# Side-chain swaps in a minibinder against a flagellar basal body protein

The target was a flagellar basal body protein from Tumebacillus.

Target sequence: MIRGLYIAQSGMHSNERMQEVLSNNISNANTVGYKGDTSVVRSFPDELLYRMNDTLTGGPGGNNRKIGTLNNGAFVEEVVPRFVQGQLVASDNPHARAIIDSPPTDSNDFRRAFFPVLERNSGKVMYTRDGDFQVEPGTNFLVDSGGNYVLPVNSQTHNAVNDARIQVGSDGAYAVTDATGRAYQIPQALRGSTNAEGIVYLQDSNKLEKYGDTLYQGGTVITDNAQYGQLSSQMVSKQLEQSNVDMASSMVSMIQVMRSYEANSRMIKTLDGSLEKAVSIGRLT

Starting minibinder: MSARERPLRVMRRRNRLLFKLHRQFLERGGSLESLELPFDYSDPIVVTFRLDGRRYRVTIEEVER

Folding the sequences together gives this model.
Amino acid sequence: MIRGLYIAQSGMHSNERMQEVLSNNISNANTVGYKGDTSVVRSFPDELLYRMNDTLTGGPGGNNRKIGTLNNGAFVEEVVPRFVQGQLVASDNPHARAIIDSPPTDSNDFRRAFFPVLERNSGKVMYTRDGDFQVEPGTNFLVDSGGNYVLPVNSQTHNAVNDARIQVGSDGAYAVTDATGRAYQIPQALRGSTNAEGIVYLQDSNKLEKYGDTLYQGGTVITDNAQYGQLSSQMVSKQLEQSNVDMASSMVSMIQVMRSYEANSRMIKTLDGSLEKAVSIGRLT
Amino acid sequence: MSARERPLRVMRRRNRLLFKLHRQFLERGGSLESLELPFDYSDPIVVTFRLDGRRYRVTIEEVER
Repeated sequence: MIRGLYIAQSGMHSNERMQEVLSNNISNANTVGYKGDTSVVRSFPDELLYRMNDTLTGGPGGNNRKIGTLNNGAFVEEVVPRFVQGQLVASDNPHARAIIDSPPTDSNDFRRAFFPVLERNSGKVMYTRDGDFQVEPGTNFLVDSGGNYVLPVNSQTHNAVNDARIQVGSDGAYAVTDATGRAYQIPQALRGSTNAEGIVYLQDSNKLEKYGDTLYQGGTVITDNAQYGQLSSQMVSKQLEQSNVDMASSMVSMIQVMRSYEANSRMIKTLDGSLEKAVSIGRLT
Repeated sequence: MSARERPLRVMRRRNRLLFKLHRQFLERGGSLESLELPFDYSDPIVVTFRLDGRRYRVTIEEVER
């Protein structure tokens, strides 16, 4: 009885977390570069049951005795983005960019490419798949949809240069500048195939934490040349990556999660009724 | 704040209200019958609940303050 109530309550909490995940995915189904979240459901570790200090039942007083193992049900432990390539569509924005992912080497390859940006409020380097870039008025710096500075990438370290900016000239050409708009000393590493704009690779996309709707943080940039050479992601101009959320599938999942919540709620009500009858029988005496 | 951010906030608030209404119907012995989630924030959520052998259609939309 108590185990069944705990499992049903744990299932309802998991369903509540799943409802939030699906709501966010549905709300962002039209957001450029959005990667749908998925929830990771884990069982509680099996717990050893002990009868503690219960002399009234003839149980061991003062010597906790193993009664058995209880499975505590399931819960949503974490919410992680699912980094699957969204559809690419043409854009009239000359600064629009999209990433074409390199094929994974196996089912455990979670290395993914991103645009590095500097988040303005925190000053931290963050990562995005939203390539809907604009020119900031006044500074002519390249910014993302949220006004975060798009960062150039060092071609030797394969990492973002966080004290540099990409400035768009009157001719539409990209230049690397410092934060004040003066010409940045361009080390050989910023020259080459990525010019002023570029992508970074993150070692494990499963460890990324979403910041707002389109930004990610907490990843480790791949700077090792041998690993970098295994990756073949491409950046294309005048295209945008759509959200990878399947709206129809997400709506079906929403209904299923709501019905699962109903089933768990009925189970709790049934268990409460059984407990209430047991208490009433005891009182008749 | 971009125009896309305002529609996303509206959709999130309406979904949250949908879940709260669903829970209140469940507490009274009701159940979910049907759900129409819009792709566009300008379209309302339409949900049908069953309670005590009756059906109730609820329309959720955010109106101007």

All structures and binding effects described here were computed, and none was measured.

## The binder's helix and adjoining strand

With R12K+L26A, the first mutant was predicted to outperform the starting design. Both swaps lay in the binder's helix. K12 kept the salt bridge that arginine had made with target D213. A26 still rested against target Y261 and E262, so a methyl group seemed enough there, while its backbone hydrogen bond moved from target K269 to S265. Neither swap could be credited alone, and both were carried forward.

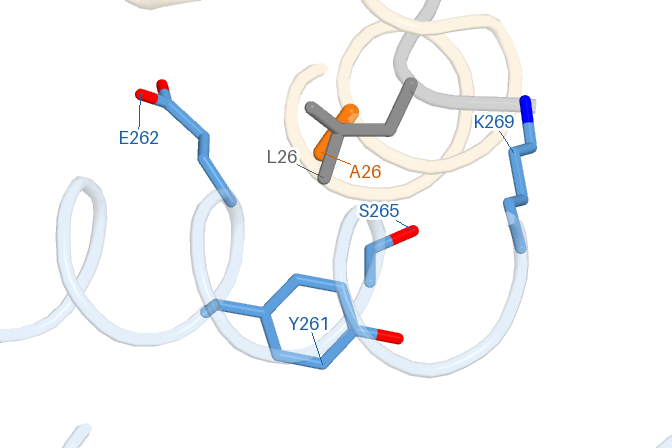
L26A beside target Y261, E262, S265 and K269, with the old side chain in gray, the new one in orange and target residues in blue. Here and below, any dashes link polar atoms that lie close in one sampled model; the discussion ignores those that don't recur across predictions.

The predicted outcome of K12W+L35D was a large loss of binding. Tryptophan lay against target S23 and S27 but gave up the salt bridge to D213. In the binder's strand, L35 had grazed target M251, M254, I255 and M258, whereas aspartate paired with target R259. That new ion pair may have been poor compensation for losing another and placing a charge beside a hydrophobic patch. Both swaps were discarded.

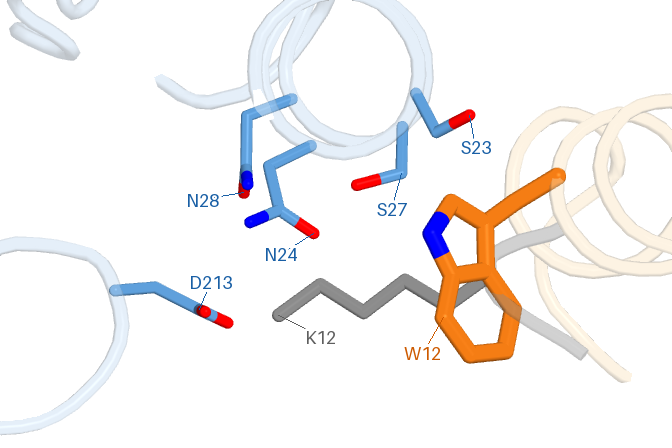
K12W with target S23, N24, S27, N28 and D213.

## The start of the helix and the loop after the strand

Following L8I, the target was predicted to be bound better than by the best design so far. Leucine, early in the binder's helix, had touched target S27 and N28, while isoleucine touched N28 and T31. The two are isomers, so the gain probably reflected shape, with branching near the backbone suiting this surface. I8 was retained.

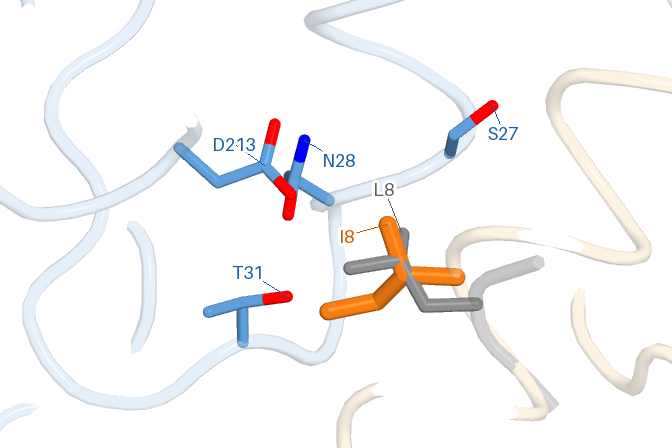
L8I with target S27, N28, T31 and D213.

For I8Q+F39L, computed binding held steady. Glutamine stayed against target N28 but lost T31. In the binder's loop, leucine preserved the contact of F39 with target M247, though not its backbone hydrogen bond to N30. The ring thus appeared dispensable, although opposing effects of the two swaps could not be excluded. The best design so far was unchanged.

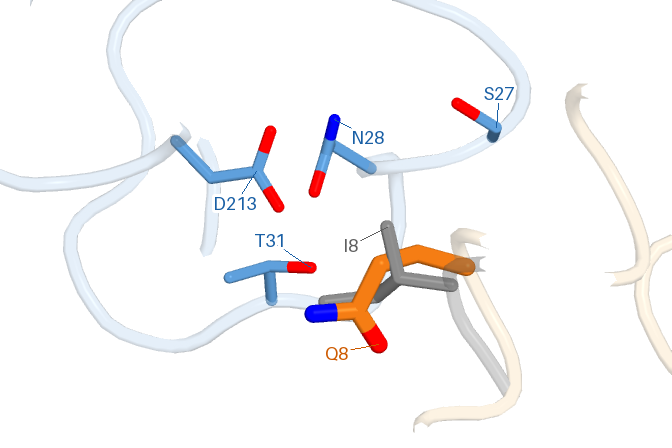
I8Q with target S27, N28, T31 and D213.

The mutant carrying S2G+E5D+F39A was predicted to outperform the best design so far. Binder position 2 only brushed target S145 before and after, and position 5 had no lasting contact either way. Alanine at 39 still reached target M247, without the backbone bond to N30, and binder L35 now settled against target M251. A smaller loop residue may have let its neighbours seat better, but the contacts offered no clear explanation. All three swaps were kept.

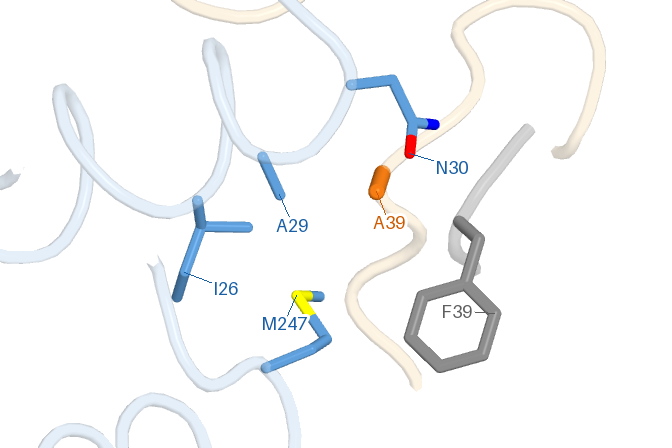
F39A with target I26, A29, N30 and M247.

## The middle and far end of the helix

The expected outcome of I8V+F19Q+E27K was a loss of binding. Valine held on to target N28 and added S27. Midway along the binder's helix, F19 had lain across target Q19, S23 and M254, and glutamine replaced this with a hydrogen bond to S23. At the helix's end, K27 skimmed target Y261 and S265 and lacked the backbone bond from E27 to target K269. Reduced nonpolar burial at position 19 was one plausible cause, and the mutant was set aside.

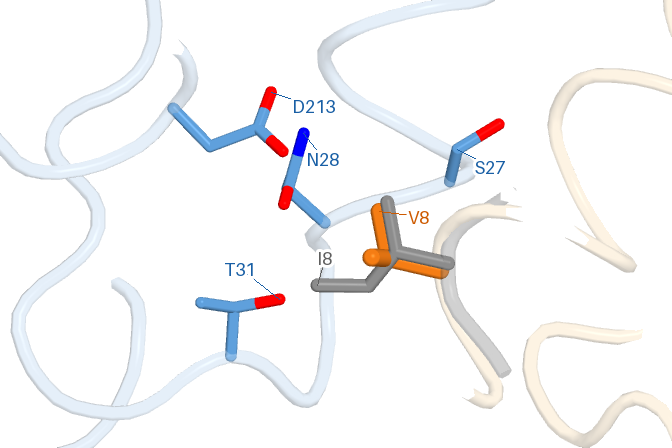
I8V with target S27, N28, T31 and D213.

After F19Y+L35F, the target was predicted to be bound far worse than by the best design so far. Tyrosine hydrogen-bonded to the backbone of target Q19 and touched M254 and M258, but left S23. F35 added target M254 to the leucine's contacts with M251 and I255. Meanwhile, binder H22 lost its bond to the backbone of target M258, and binder L37 lost target M251. The larger side chains may have displaced their neighbours, and neither was kept.

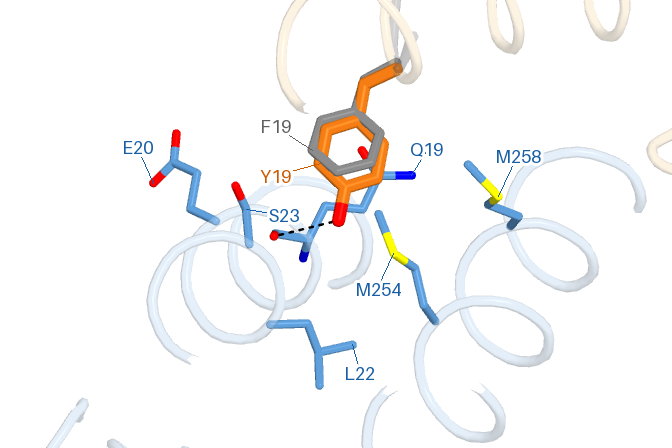
F19Y with target Q19, E20, L22, S23, M254 and M258.

For E27R+E33N, the prediction was that binding deteriorated. Arginine formed a salt bridge with target E16 and a hydrogen bond with Y261, in place of the backbone bond to K269. In the binder's strand, E33 had only a slight contact with target R259, and asparagine had no persistent one. Removing two negative charges near the target's basic K269 and R259 may have outweighed the new bonds. Both glutamates were retained.

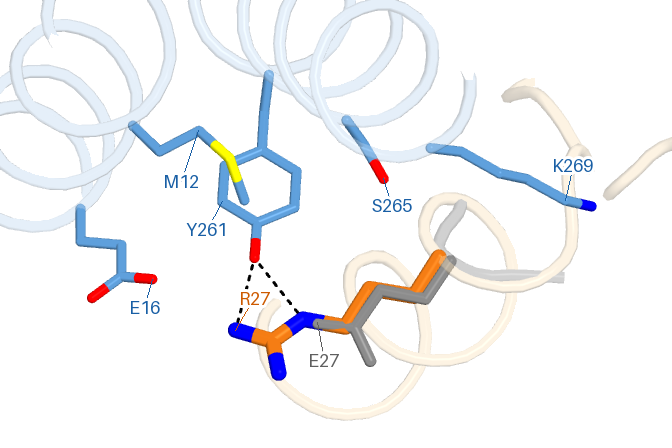
E27R with target M12, E16, Y261, S265 and K269.

Against K12R+F19H, the best design so far remained the better predicted binder by a wide margin. The mutant could not be placed reliably on the target, so its contacts were unknown. Previously, K12 had lain along target N24 and S27 while pairing with D213, and F19 had covered target Q19, S23 and M254. Since arginine had bridged to D213 in the starting design, the more polar ring at 19 was the likelier, though unproven, cause. The mutant was dropped.

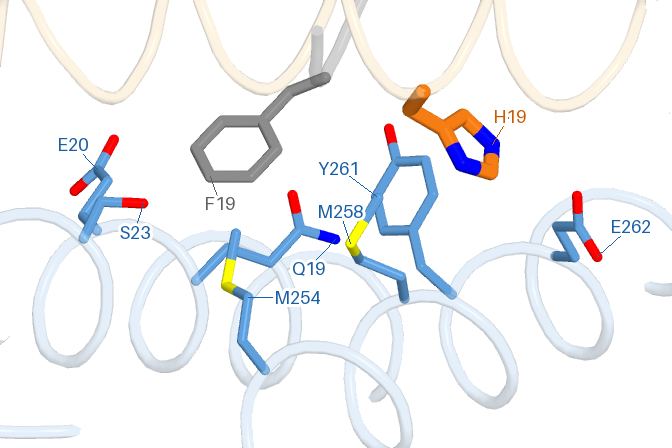
F19H with target Q19, E20, S23, M254, M258, Y261 and E262.

The modelled outcome of K12S+F19M was a large loss of binding. Serine made a backbone hydrogen bond to target S27 but gave up the pairing with D213. Methionine touched target Q19, M254 and M258, though no longer S23. The binder shifted on the target, with its N15 also losing S23 and its L35 losing M251. A long cation and a rigid ring may together have held the helix in register, and both stayed in place.

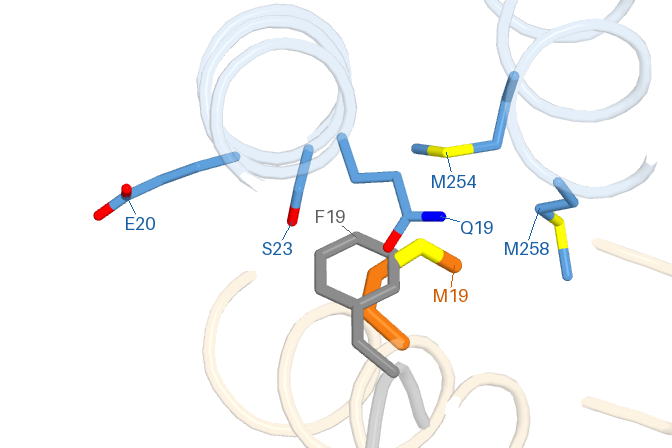
F19M with target Q19, E20, S23, M254 and M258.

Following I8W+A26K, the target was expected to be bound far worse than by the best design so far. No dependable bound arrangement emerged. The swaps enlarged side chains at both ends of the binder's helix, where I8 had met target N28 and A26 had met Y261 and E262. Crowding was possible, although position 26 had accommodated leucine earlier, so length alone was an incomplete explanation for lysine. Neither swap was adopted.

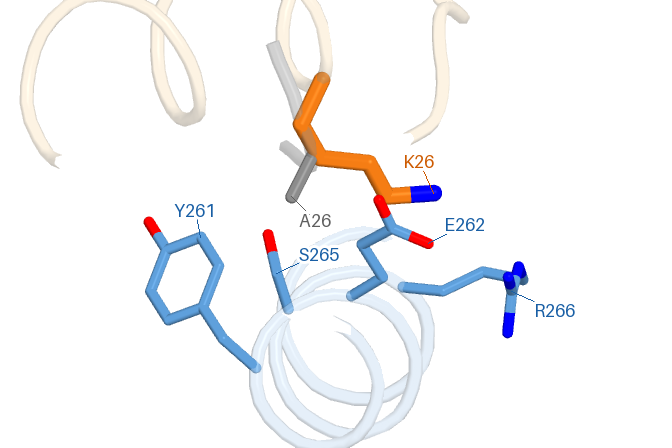
A26K with target Y261, E262, S265 and R266.

For I8L+H22Y, computed binding deteriorated sharply. Leucine returned to target S27 and N28, undoing the earlier favorable swap. Tyrosine kept the histidine's hydrogen bonds to target E262 and the M258 backbone, but lost contact with Y261, and nearby binder A26 lost target E262. The longer ring may have fitted less closely, though its share of the loss could not be separated from the reversion. I8 and H22 were retained.

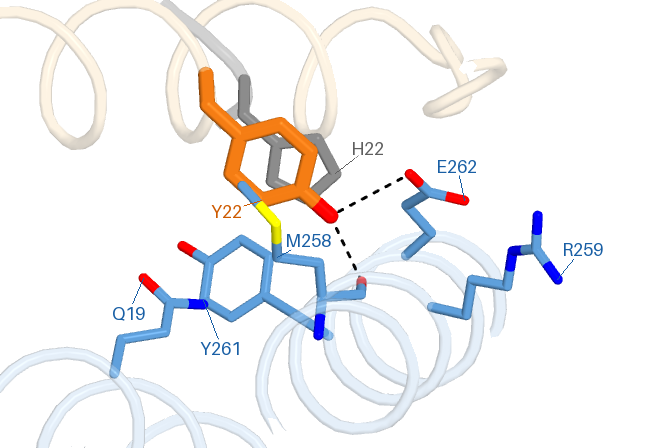
H22Y with target Q19, M258, R259, Y261 and E262.

## The strand and loop against the hydrophobic patch

With L37V, the best design so far was matched as a predicted binder. In the binder's loop, leucine had reached target I26, M251 and M254, while the shorter valine reached only M251. Binder M11 picked up target I26 and binder F19 picked up M258, which may have compensated. With no clear gain, leucine stayed.

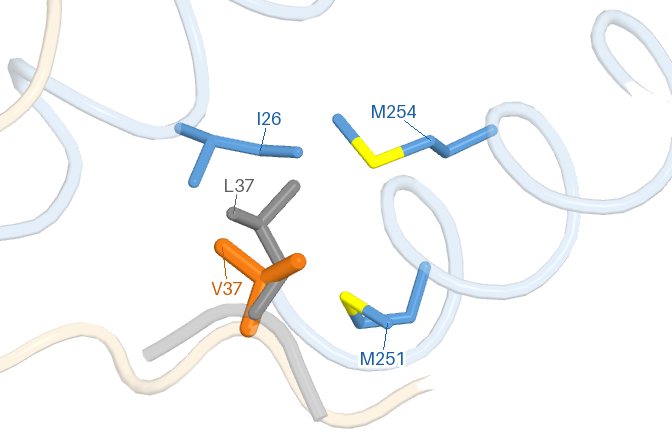
L37V with target I26, M251 and M254.

The predicted outcome of I8Q+L32Y+E33Y was a loss of binding. Glutamine only grazed target N28 and its surroundings. In the binder's strand, Y32 kept the leucine's contacts with target I255 and M258 and leaned on R259, but lost the backbone bond to that residue. Y33 found no stable partner. Binder N15 and H22 also lost hydrogen bonds to the target. Because I8Q had appeared in a neutral mutant, the tyrosines were the likelier cause, perhaps by unseating the strand. None of these swaps was kept.

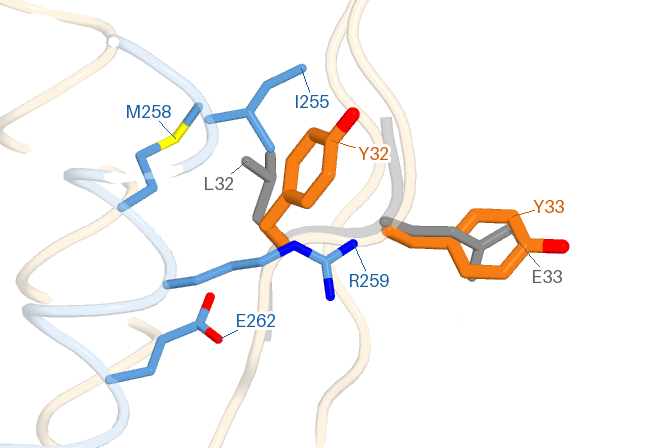
L32Y+E33Y with target I255, M258, R259 and E262.

## The interface as a whole

The best design overall carried S2G+E5D+L8I+R12K+L26A+F39A. It was predicted to bind far better than the starting design, and its interface was modelled with confidence.

Final minibinder: MGARDRPIRVMKRRNRLLFKLHRQFAERGGSLESLELPADYSDPIVVTFRLDGRRYRVTIEEVER

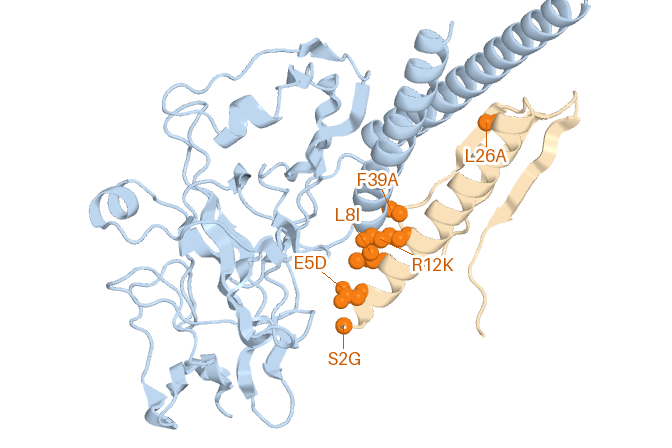
The whole final complex, with the target in pale blue, the binder in pale orange and side chains that differ from the start as orange spheres.

The predictions favored a binder helix with positive charges facing the target's acidic residues: R4 at D130 and D132, K12 at D213, and R16 at E20. Binder N15 supplied hydrogen bonds to target S23 and S27, although positions 4, 15 and 16 were never varied. Isoleucine was preferred at binder position 8 against target N28, the only gain traced to a single swap. The helix was best served by phenylalanine at 19 over target M254, histidine at 22 bonding to target M258 and E262, and alanine at 26 against target Y261.

Beyond the helix, the predictions favored aliphatic residues along the target's hydrophobic stretch from M247 to M258: leucine at binder positions 32 and 35, leucine or valine at 37, and alanine at 39. They disfavored mutants that removed the positive charge at 12, replaced F19 or the glutamates at 27 and 33, put a charge at 35, or introduced larger aromatic residues at 8, 22, 32 or 35. These cautions rested on combined swaps, so no single one was shown to be responsible.